# Tuning a nanobody against a 2'-5' RNA ligase family protein

The target is a 2'-5' RNA ligase family protein from Roseateles: MSQRPDKFTDRLFFALRPDAAALASIQAACERLRAEQGLLGQPLKAEDLHITLHHLGDFVRFPTALADKAMAAAATVAAPAFEITLDQAASFKRRTVKNQPCVLLAGGAGLAALKAFHGQLSAALKAVDLYRYASFTPHLTLLHDAIAVEQQPVEPIRWAADEFVLVNTRLGTAEHEVLGRWPLAQQ

The starting nanobody, numbered sequentially along its chain, is: QVQLVESGGGSVQAGGSLRLSCAASGYVDSLIAMGWFRQAPGKEREGVAALSLFSGSTYYADSVKGRFTVSLDNAKNTVYLQMNSLKPEDTALYYCAAKDLENSESDFWEDPDYWGQGTQVTVSA

Structure prediction before any mutation:
């Protein structure tokens, strides 16, 4: 059992969110995978479906100074809108974790643009000393389950990424707050 | 498939110091926190210290504040626990743990996603 010196209360991350049509398609794909693969995990709620760009941290109180720096960095990003395609399902197999994330993986022609945008956001964050080197495998988590799904094609789900958001999640209640949103430019 | 490997445990007299290391390897891209738990014989495992990998923010149990320091070598994905002014009550098996971004329903203290094998720290009176 873990001991909690101070309980974490806030989780901050940058994300891309699906549009309404994509959300419906994602939920349908999740239901199909659950039926076909015999998955028992509970699907994530629609409001929790996202592609994480950067996780900034878990905090014992809202990190006002860090959030201000992150929002200032985000405001400097000027990037074109691009298409997101989710076209494969897989589990991220983790040896020491009982339940594995089952995800949709980004792919298709828009993947290069997504990775380029991630690089731009990373550079902006580095300029304000909010940087950790990490490779980027863009994905959207559907659920967690003990049964691992082998990587396989799914009917492609597409939407236009025309904004990105900074989200604060209140740990314990799972309430989400959008702290900021920034458009991606039509070019 | 993240692996955590601890080192640096051992025996020391009260008032002494030890430094524990925890190297993370494998799919480390989604790790968001790393830190340390300990378990003394006959007691429940308890949180000791944690570090947010992106922000560098650190967190400590009250019993170790001012004596222990957690730090990160980001280039090596290695977290250290510097333990100073050690007391006999610090004797325990010390575990490295890590939290994955993909487990969004809990925090590091409640439900770490990865565990090391543990390294023994023994403090003699």
């Amino acid at each position: 059992m873990s001991q909690r010196p101070d309980k974490f209360t806030d989780r901050l991350f940058f994300a891309l969110r699906p549009d309404a049509a994509a959300l419906a398609s994602i939920q349908a794909a999740c239901e199909r995978l659950r039926a076909e693969q015999g998955l028992l995990g509970q699907p994530l709620k629609a409001e929790d479906l996202h592609i994480t760009l950067h996780h900034l941290g878990d905090f014992v109180r809202f990190p006002t100074a860090l959030a201000d720096k992150a929002m200032a960095a985000a405001a400097t990003v000027a990037a074109p809108a691009f298409e997101i395609t989710l076209d494969q399902a897989a589990s991220f197999k983790r040896r020491t974790v009982k339940n594995q994330p089952c995800v949709l993986l980004a792919g298709g022609a828009g993947l290069a643009a997504l990775k380029a945008f991630h690089g731009q956001l990373s550079a902006a964050l580095k300029a304000v000393d909010l940087y950790r080197y990490a490779s980027f495998t863009p994905h959207l988590t559907l659920l967690h389950d003990a049964i691992a799904v082998e990587q396989q094609p799914v009917e492609p789900i597409r939407w236009a990424a025309d904004e990105f958001v900074l989200v604060n999640t209140r740990l314990g209640t799972a309430e989400h707050e959008v702290l900021g949103r920034w458009p991606l430019a039509q070019q | 498939q993240v692996q955590l490997v601890e080192s640096g445990g051992g025996s020391v007299q009260a008032g002494g110091s030890l430094r524990l290391s925890c190297a993370a390897s494998g799919y480390v891209d989604s790790l968001i926190a790393m830190g340390w738990f300990r378990q003394a014989p006959g007691k429940e495992r308890e949180g000791v210290a944690a570090l947010s990998l992106f922000s560098g923010s650190t967190y400590y149990a009250d019993s170790v504040k001012g004596r222990f320091t957690v730090s990160l070598d980001n280039a090596k994905n290695t977290v250290y626990l510097q333990m100073n002014s050690l007391k006999p009550e610090d004797t325990a098996l010390y575990y490295c743990a890590a939290k994955d971004l993909e487990n969004s329903e809990s925090d590091f203290w409640e439900d770490p996603d990865y565990w090391g094998q543990g390294t023994q720290v023994t403090v003699s009176a």

Every structure and every change in binding described here is predicted, not measured.

## CDR2, CDR3 and their target contacts

True or false: do S106N and D107Y together change binding very little? False; predicted binding deteriorates. In the nanobody's CDR3, Ser106 makes a backbone hydrogen bond to target Arg11, while Asp107 bonds to the backbone of target Phe8. The variant cannot be placed reliably on the target, so contacts cannot single out either mutation.

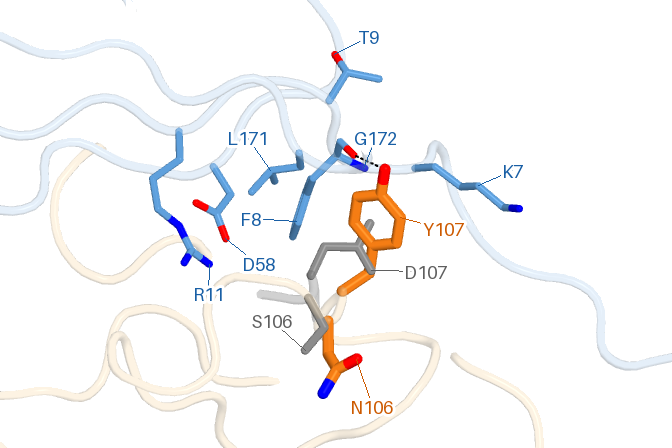
S106N and D107Y, with old side chains in gray, new ones in orange and target residues, including Phe8 and Arg11, in blue. Throughout, dashed lines are the polar contacts of just the one model drawn; the text follows the consensus of the predictions, so the two can differ.

How does binding shift, if at all, with F54W? It is predicted to shift downward. Phe54 in CDR2 nestles among target His55, Leu56, Leu130, Tyr131 and Arg132. Tryptophan may be too bulky for that space, though the variant's placement is too uncertain to show it.

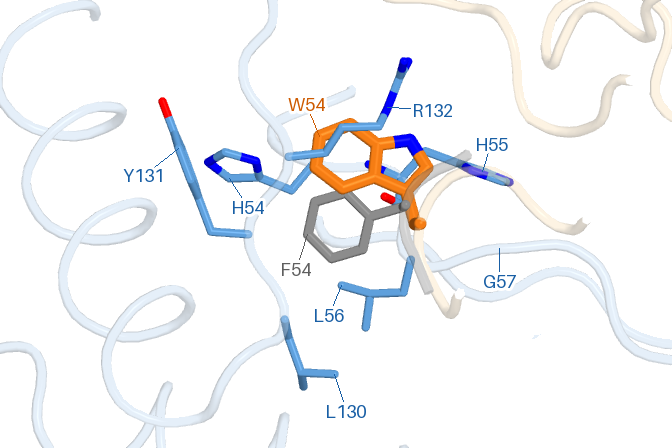
F54W among target His55, Leu56, Leu130 and Arg132.

Does pairing S104T with Y114N favor or disfavor binding? It does neither, as modelled. In CDR3, Thr104 lacks serine's backbone hydrogen bond to target Arg11, and Asn114 only grazes the target loop around Thr96, as tyrosine does. That bond seems dispensable, unless new CDR1 contacts compensate.

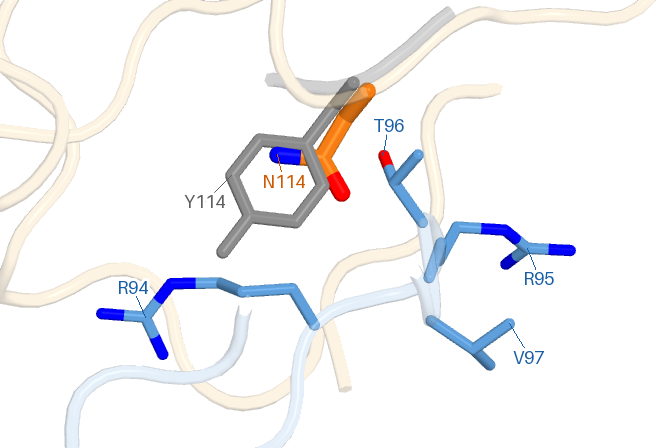
Y114N beside target Arg94, Arg95 and Thr96.

Will the target be bound less tightly after S52W and Y114W? No, far more tightly in the prediction, and this variant becomes the running best. Both original residues hardly reach the target. Now Trp52 in CDR2 lies against target Phe8, His55, Gly57 and Asp58, hydrogen bonding to the Asp58 backbone, while the nanobody's Trp114 rests on target Arg94. The broad rings probably fill unused space, but their separate contributions are unknown.

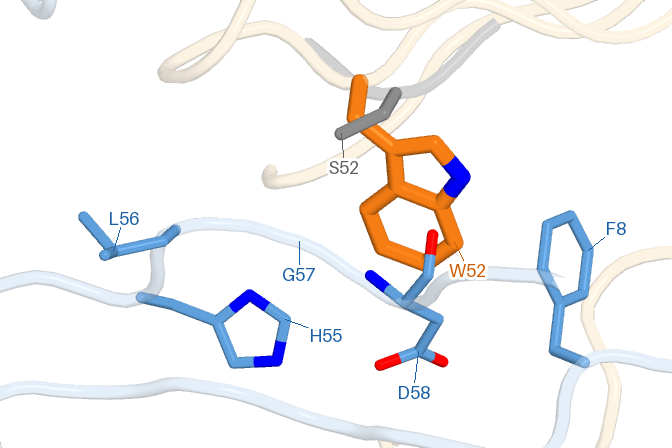
S52W with target Phe8, His55, Gly57 and Asp58.

## Around target His55, Arg11 and Arg94

Is it true that L31Q with E102V leaves binding much like the running best's? No; computed binding deteriorates sharply. In CDR1, Gln31 reaches target Leu53, His54 and His55, where leucine only brushes target Arg132. In CDR3, Val102 meets target Thr52 instead of glutamate's partner, Phe92. The nanobody shifts, and its Ile32 and Trp52 lose target His55, suggesting that the new contacts displace a better arrangement.

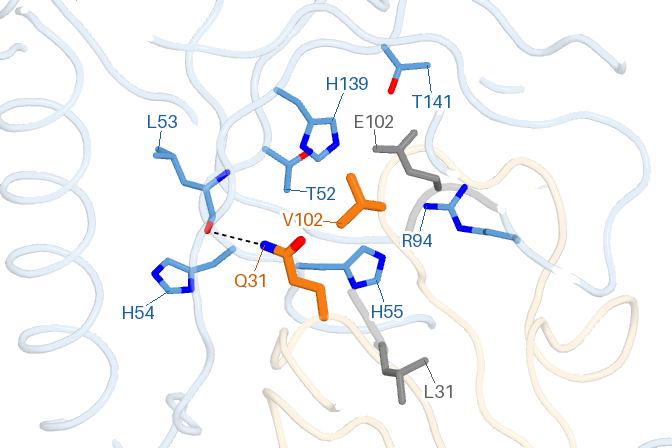
L31Q and E102V near target Thr52, His54 and His55.

Which way, if any, does binding move with F54L and F108M? Predicted binding stays about level. The nanobody's Leu54 keeps target His54 and trades Arg132 and a backbone bond with Tyr131 for the target's Leu56 and Leu130, plausibly an even exchange. Met108 in CDR3, like phenylalanine, merely skims target Phe8.

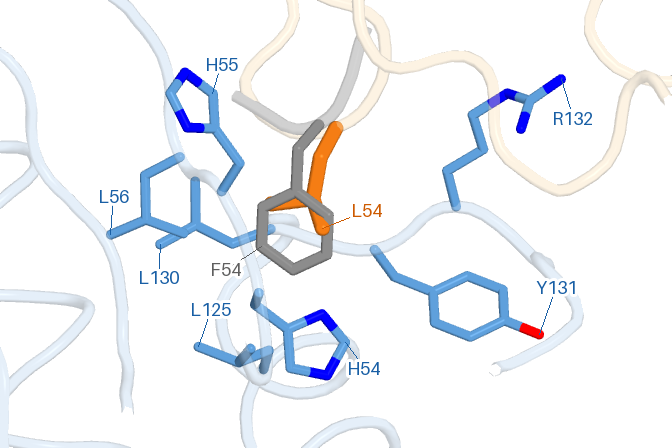
F54L among target His54, Leu56 and Leu130.

Does S104R help or hinder binding? It hinders binding in the model. The nanobody's Ser104 bonds through its backbone to target Arg11, whereas arginine scarcely meets target Arg11 and Asp48. The threonine variant loses that bond without a net cost, so bulk or positive charge near Arg11 is the likelier problem.

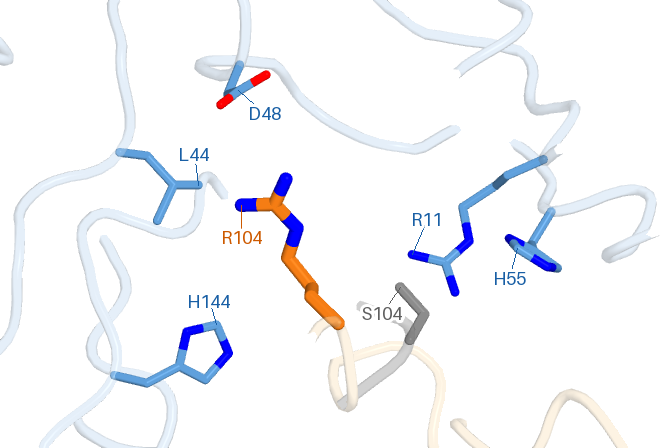
S104R near target Arg11 and Asp48.

Will the grip loosen after D100E? Yes, it is predicted to. Both aspartate and glutamate at this CDR3 position form a salt bridge with target Arg94, so the contacts do not explain the loss.

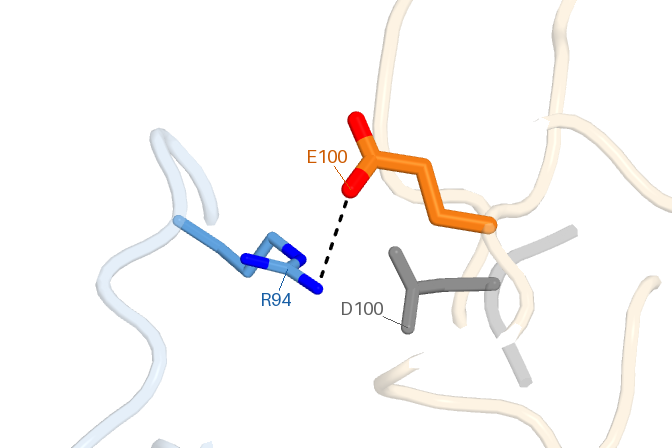
D100E beside target Arg94.

## The target surface around Leu130 and Arg132

True or false: does F54W matter little now that the nanobody carries Trp52 and Trp114? False; predicted binding deteriorates greatly. Trp54 keeps target His54 and Arg132 and adds His55, but loses phenylalanine's backbone hydrogen bond with target Tyr131. The larger ring may keep CDR2 from seating properly.

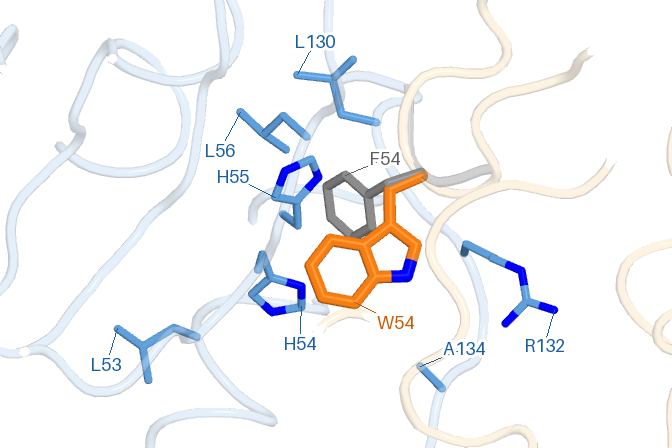
F54W with target His54, His55 and Arg132.

How does binding respond to F54M with D107Y? It shifts upward in the prediction, giving a new running best. The nanobody's Met54 preserves the backbone bond with target Tyr131 and fits against target His54, Leu56 and Leu130, a largely hydrophobic patch that should suit a flexible, nonpolar chain. In CDR3, Tyr107 reaches target Leu171, whereas aspartate by now only grazes target Phe8. Either mutation, or both, could supply the gain.

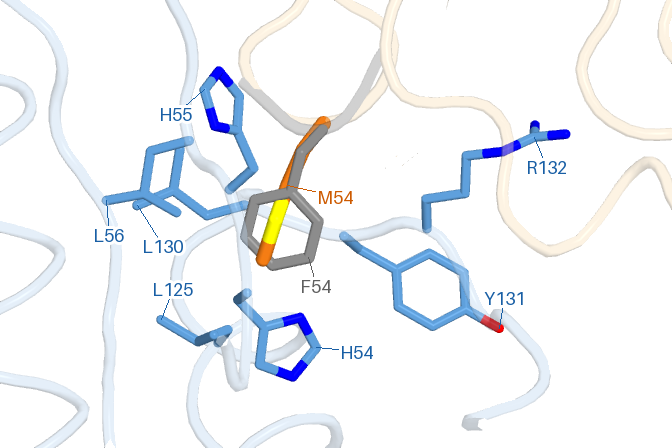
F54M among target His54, Leu56, Leu130 and Tyr131.

Is L31F favorable or unfavorable for binding? Neither, by prediction. Leucine and phenylalanine alike make only glancing contact with target Arg132, so this CDR1 position apparently offers a ring little to hold.

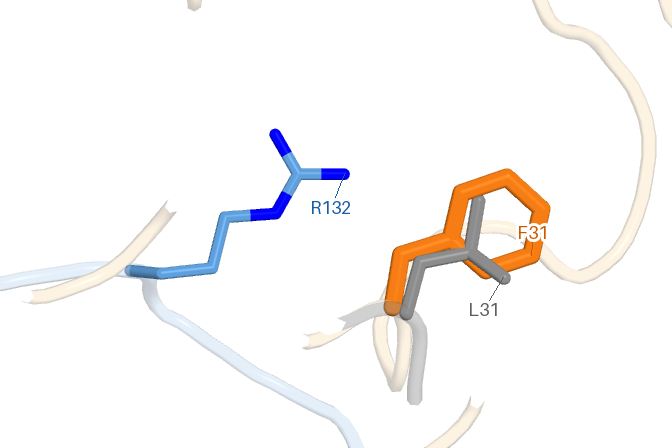
L31F near target Arg132.

## CDR3 along target Phe92 and Arg11

Will the target be held less tightly after E102R? No, more tightly as modelled, and the mutation joins the running best. The nanobody's Arg102 gives up glutamate's salt bridge with target Arg94, but keeps target Phe92 and adds His139. Arginine's long chain and flat tip may suit these rings, although contacts also change elsewhere.

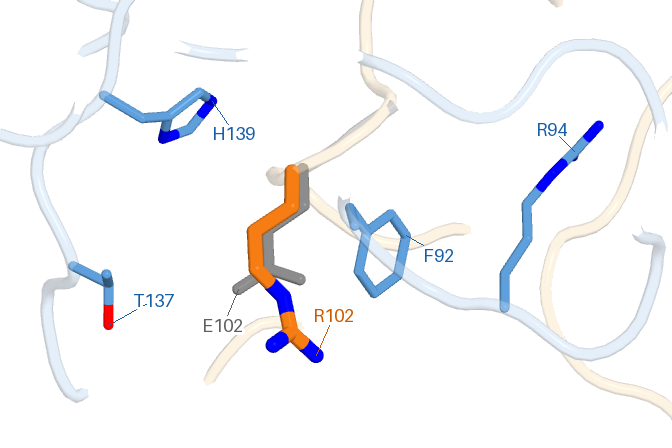
E102R with target Phe92, Arg94 and His139.

Is it true that N103S changes binding very little? True, according to the prediction. Both side chains lean on target Phe92 and Pro101. Serine hydrogen bonds to target Arg94 where asparagine bonds to target His144, so one polar contact seems to replace another.

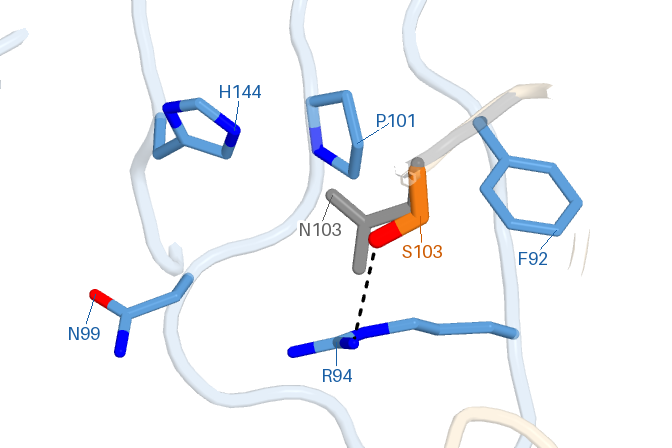
N103S among target Phe92, Arg94, Pro101 and His144.

Does binding shift with L31F and S104A together? Computed binding hardly moves. Phe31 in CDR1 again just brushes target Arg132, and Ala104 in CDR3 retains the hydrogen bond to target Arg11. That bond comes from the backbone, so it needs no serine hydroxyl.

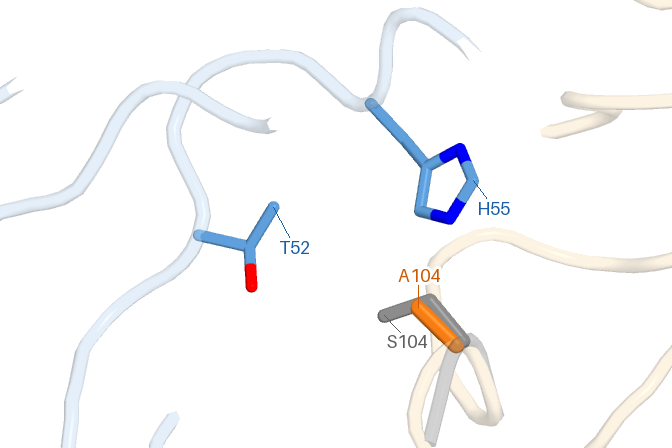
S104A near target Thr52 and His55.

Do E105W and P112Y together favor or disfavor binding? They strongly disfavor predicted binding. The nanobody's Glu105 hydrogen bonds to target Thr141 and, through its backbone, to target Arg11. Tryptophan loses both bonds and sits against target His50 and His144, while the nanobody's position 112 stays peripheral near target Thr96. The lost bonds are a plausible cause, though neither mutation is tested alone.

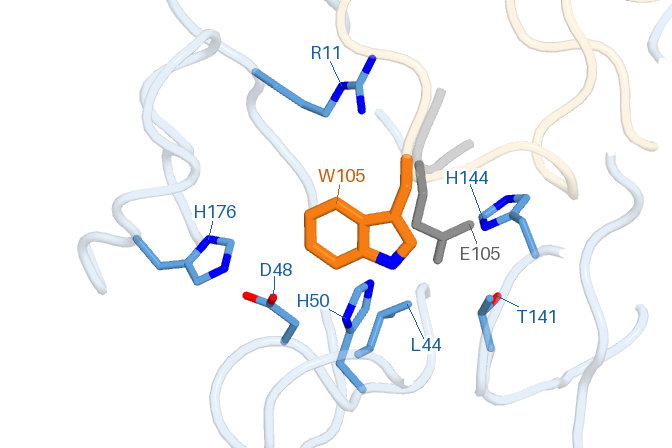
E105W with target Arg11, His50, Thr141 and His144.

## CDR1 and CDR2 at target His55 and Leu56

Will binding be weaker after I32G and S55L? Yes, it is predicted to be far weaker. The nanobody's Ile32 rests on target His55, while its Ser55 bonds to the backbone of target Leu56 and touches target Leu66. Glycine removes a side chain and leucine replaces a small hydroxyl group with bulk. Either could be disruptive, but the variant yields no dependable model of the complex.

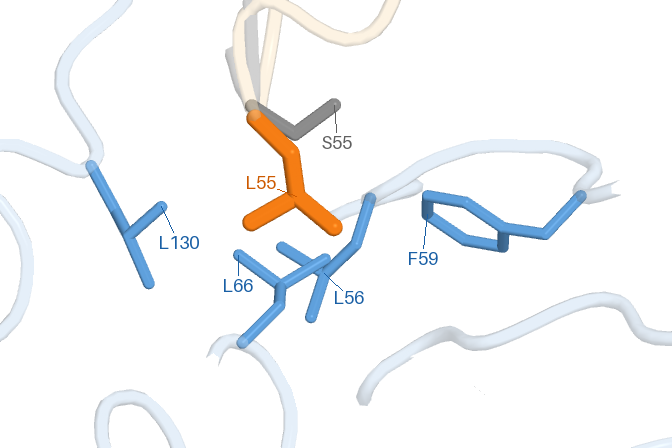
S55L laid onto the earlier design's pose, near target Leu56, Phe59 and Leu66.

## The whole interface

The best design carries S52W, F54M, E102R, D107Y and Y114W. Its interface is modelled with confidence, and it is predicted to bind far better than the starting nanobody.

Its sequence is: QVQLVESGGGSVQAGGSLRLSCAASGYVDSLIAMGWFRQAPGKEREGVAALWLMSGSTYYADSVKGRFTVSLDNAKNTVYLQMNSLKPEDTALYYCAAKDLRNSESYFWEDPDWWGQGTQVTVSA

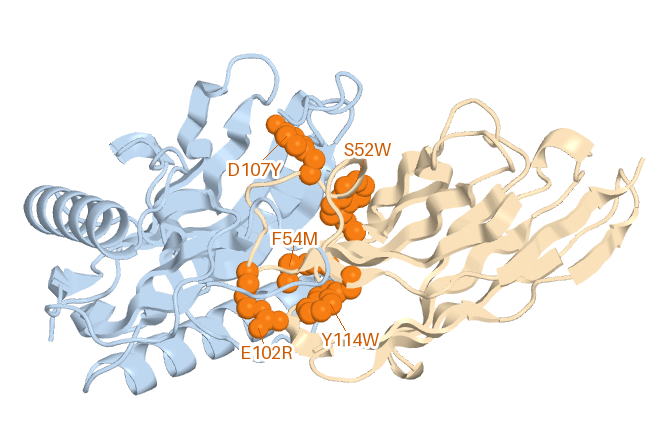
The final complex, with the target in pale blue, the nanobody in pale orange and mutated side chains as orange spheres.

The predictions favor large aromatics where the nanobody otherwise falls short of the target: Trp52 against target Phe8, Gly57 and Asp58, together with Trp114 against target Phe92 and Arg94. They also favor a flexible, hydrophobic Met54 by target Leu56 and Leu130, paired with Tyr107 by target Leu171. Arg102, against target Phe92 and His139, is the only gain traced to a single mutation.

They support keeping the nanobody's short, acidic Asp100 and, on evidence from paired mutations, its hydrophobic Ile32 and hydrogen-bonding Ser55 and Glu105. Position 104 does best small, within the stretch from 104 to 106 whose backbone holds target Arg11. They disfavor tryptophan at 54, arginine at 104, and new contacts that come at the price of moving the nanobody out of its pose.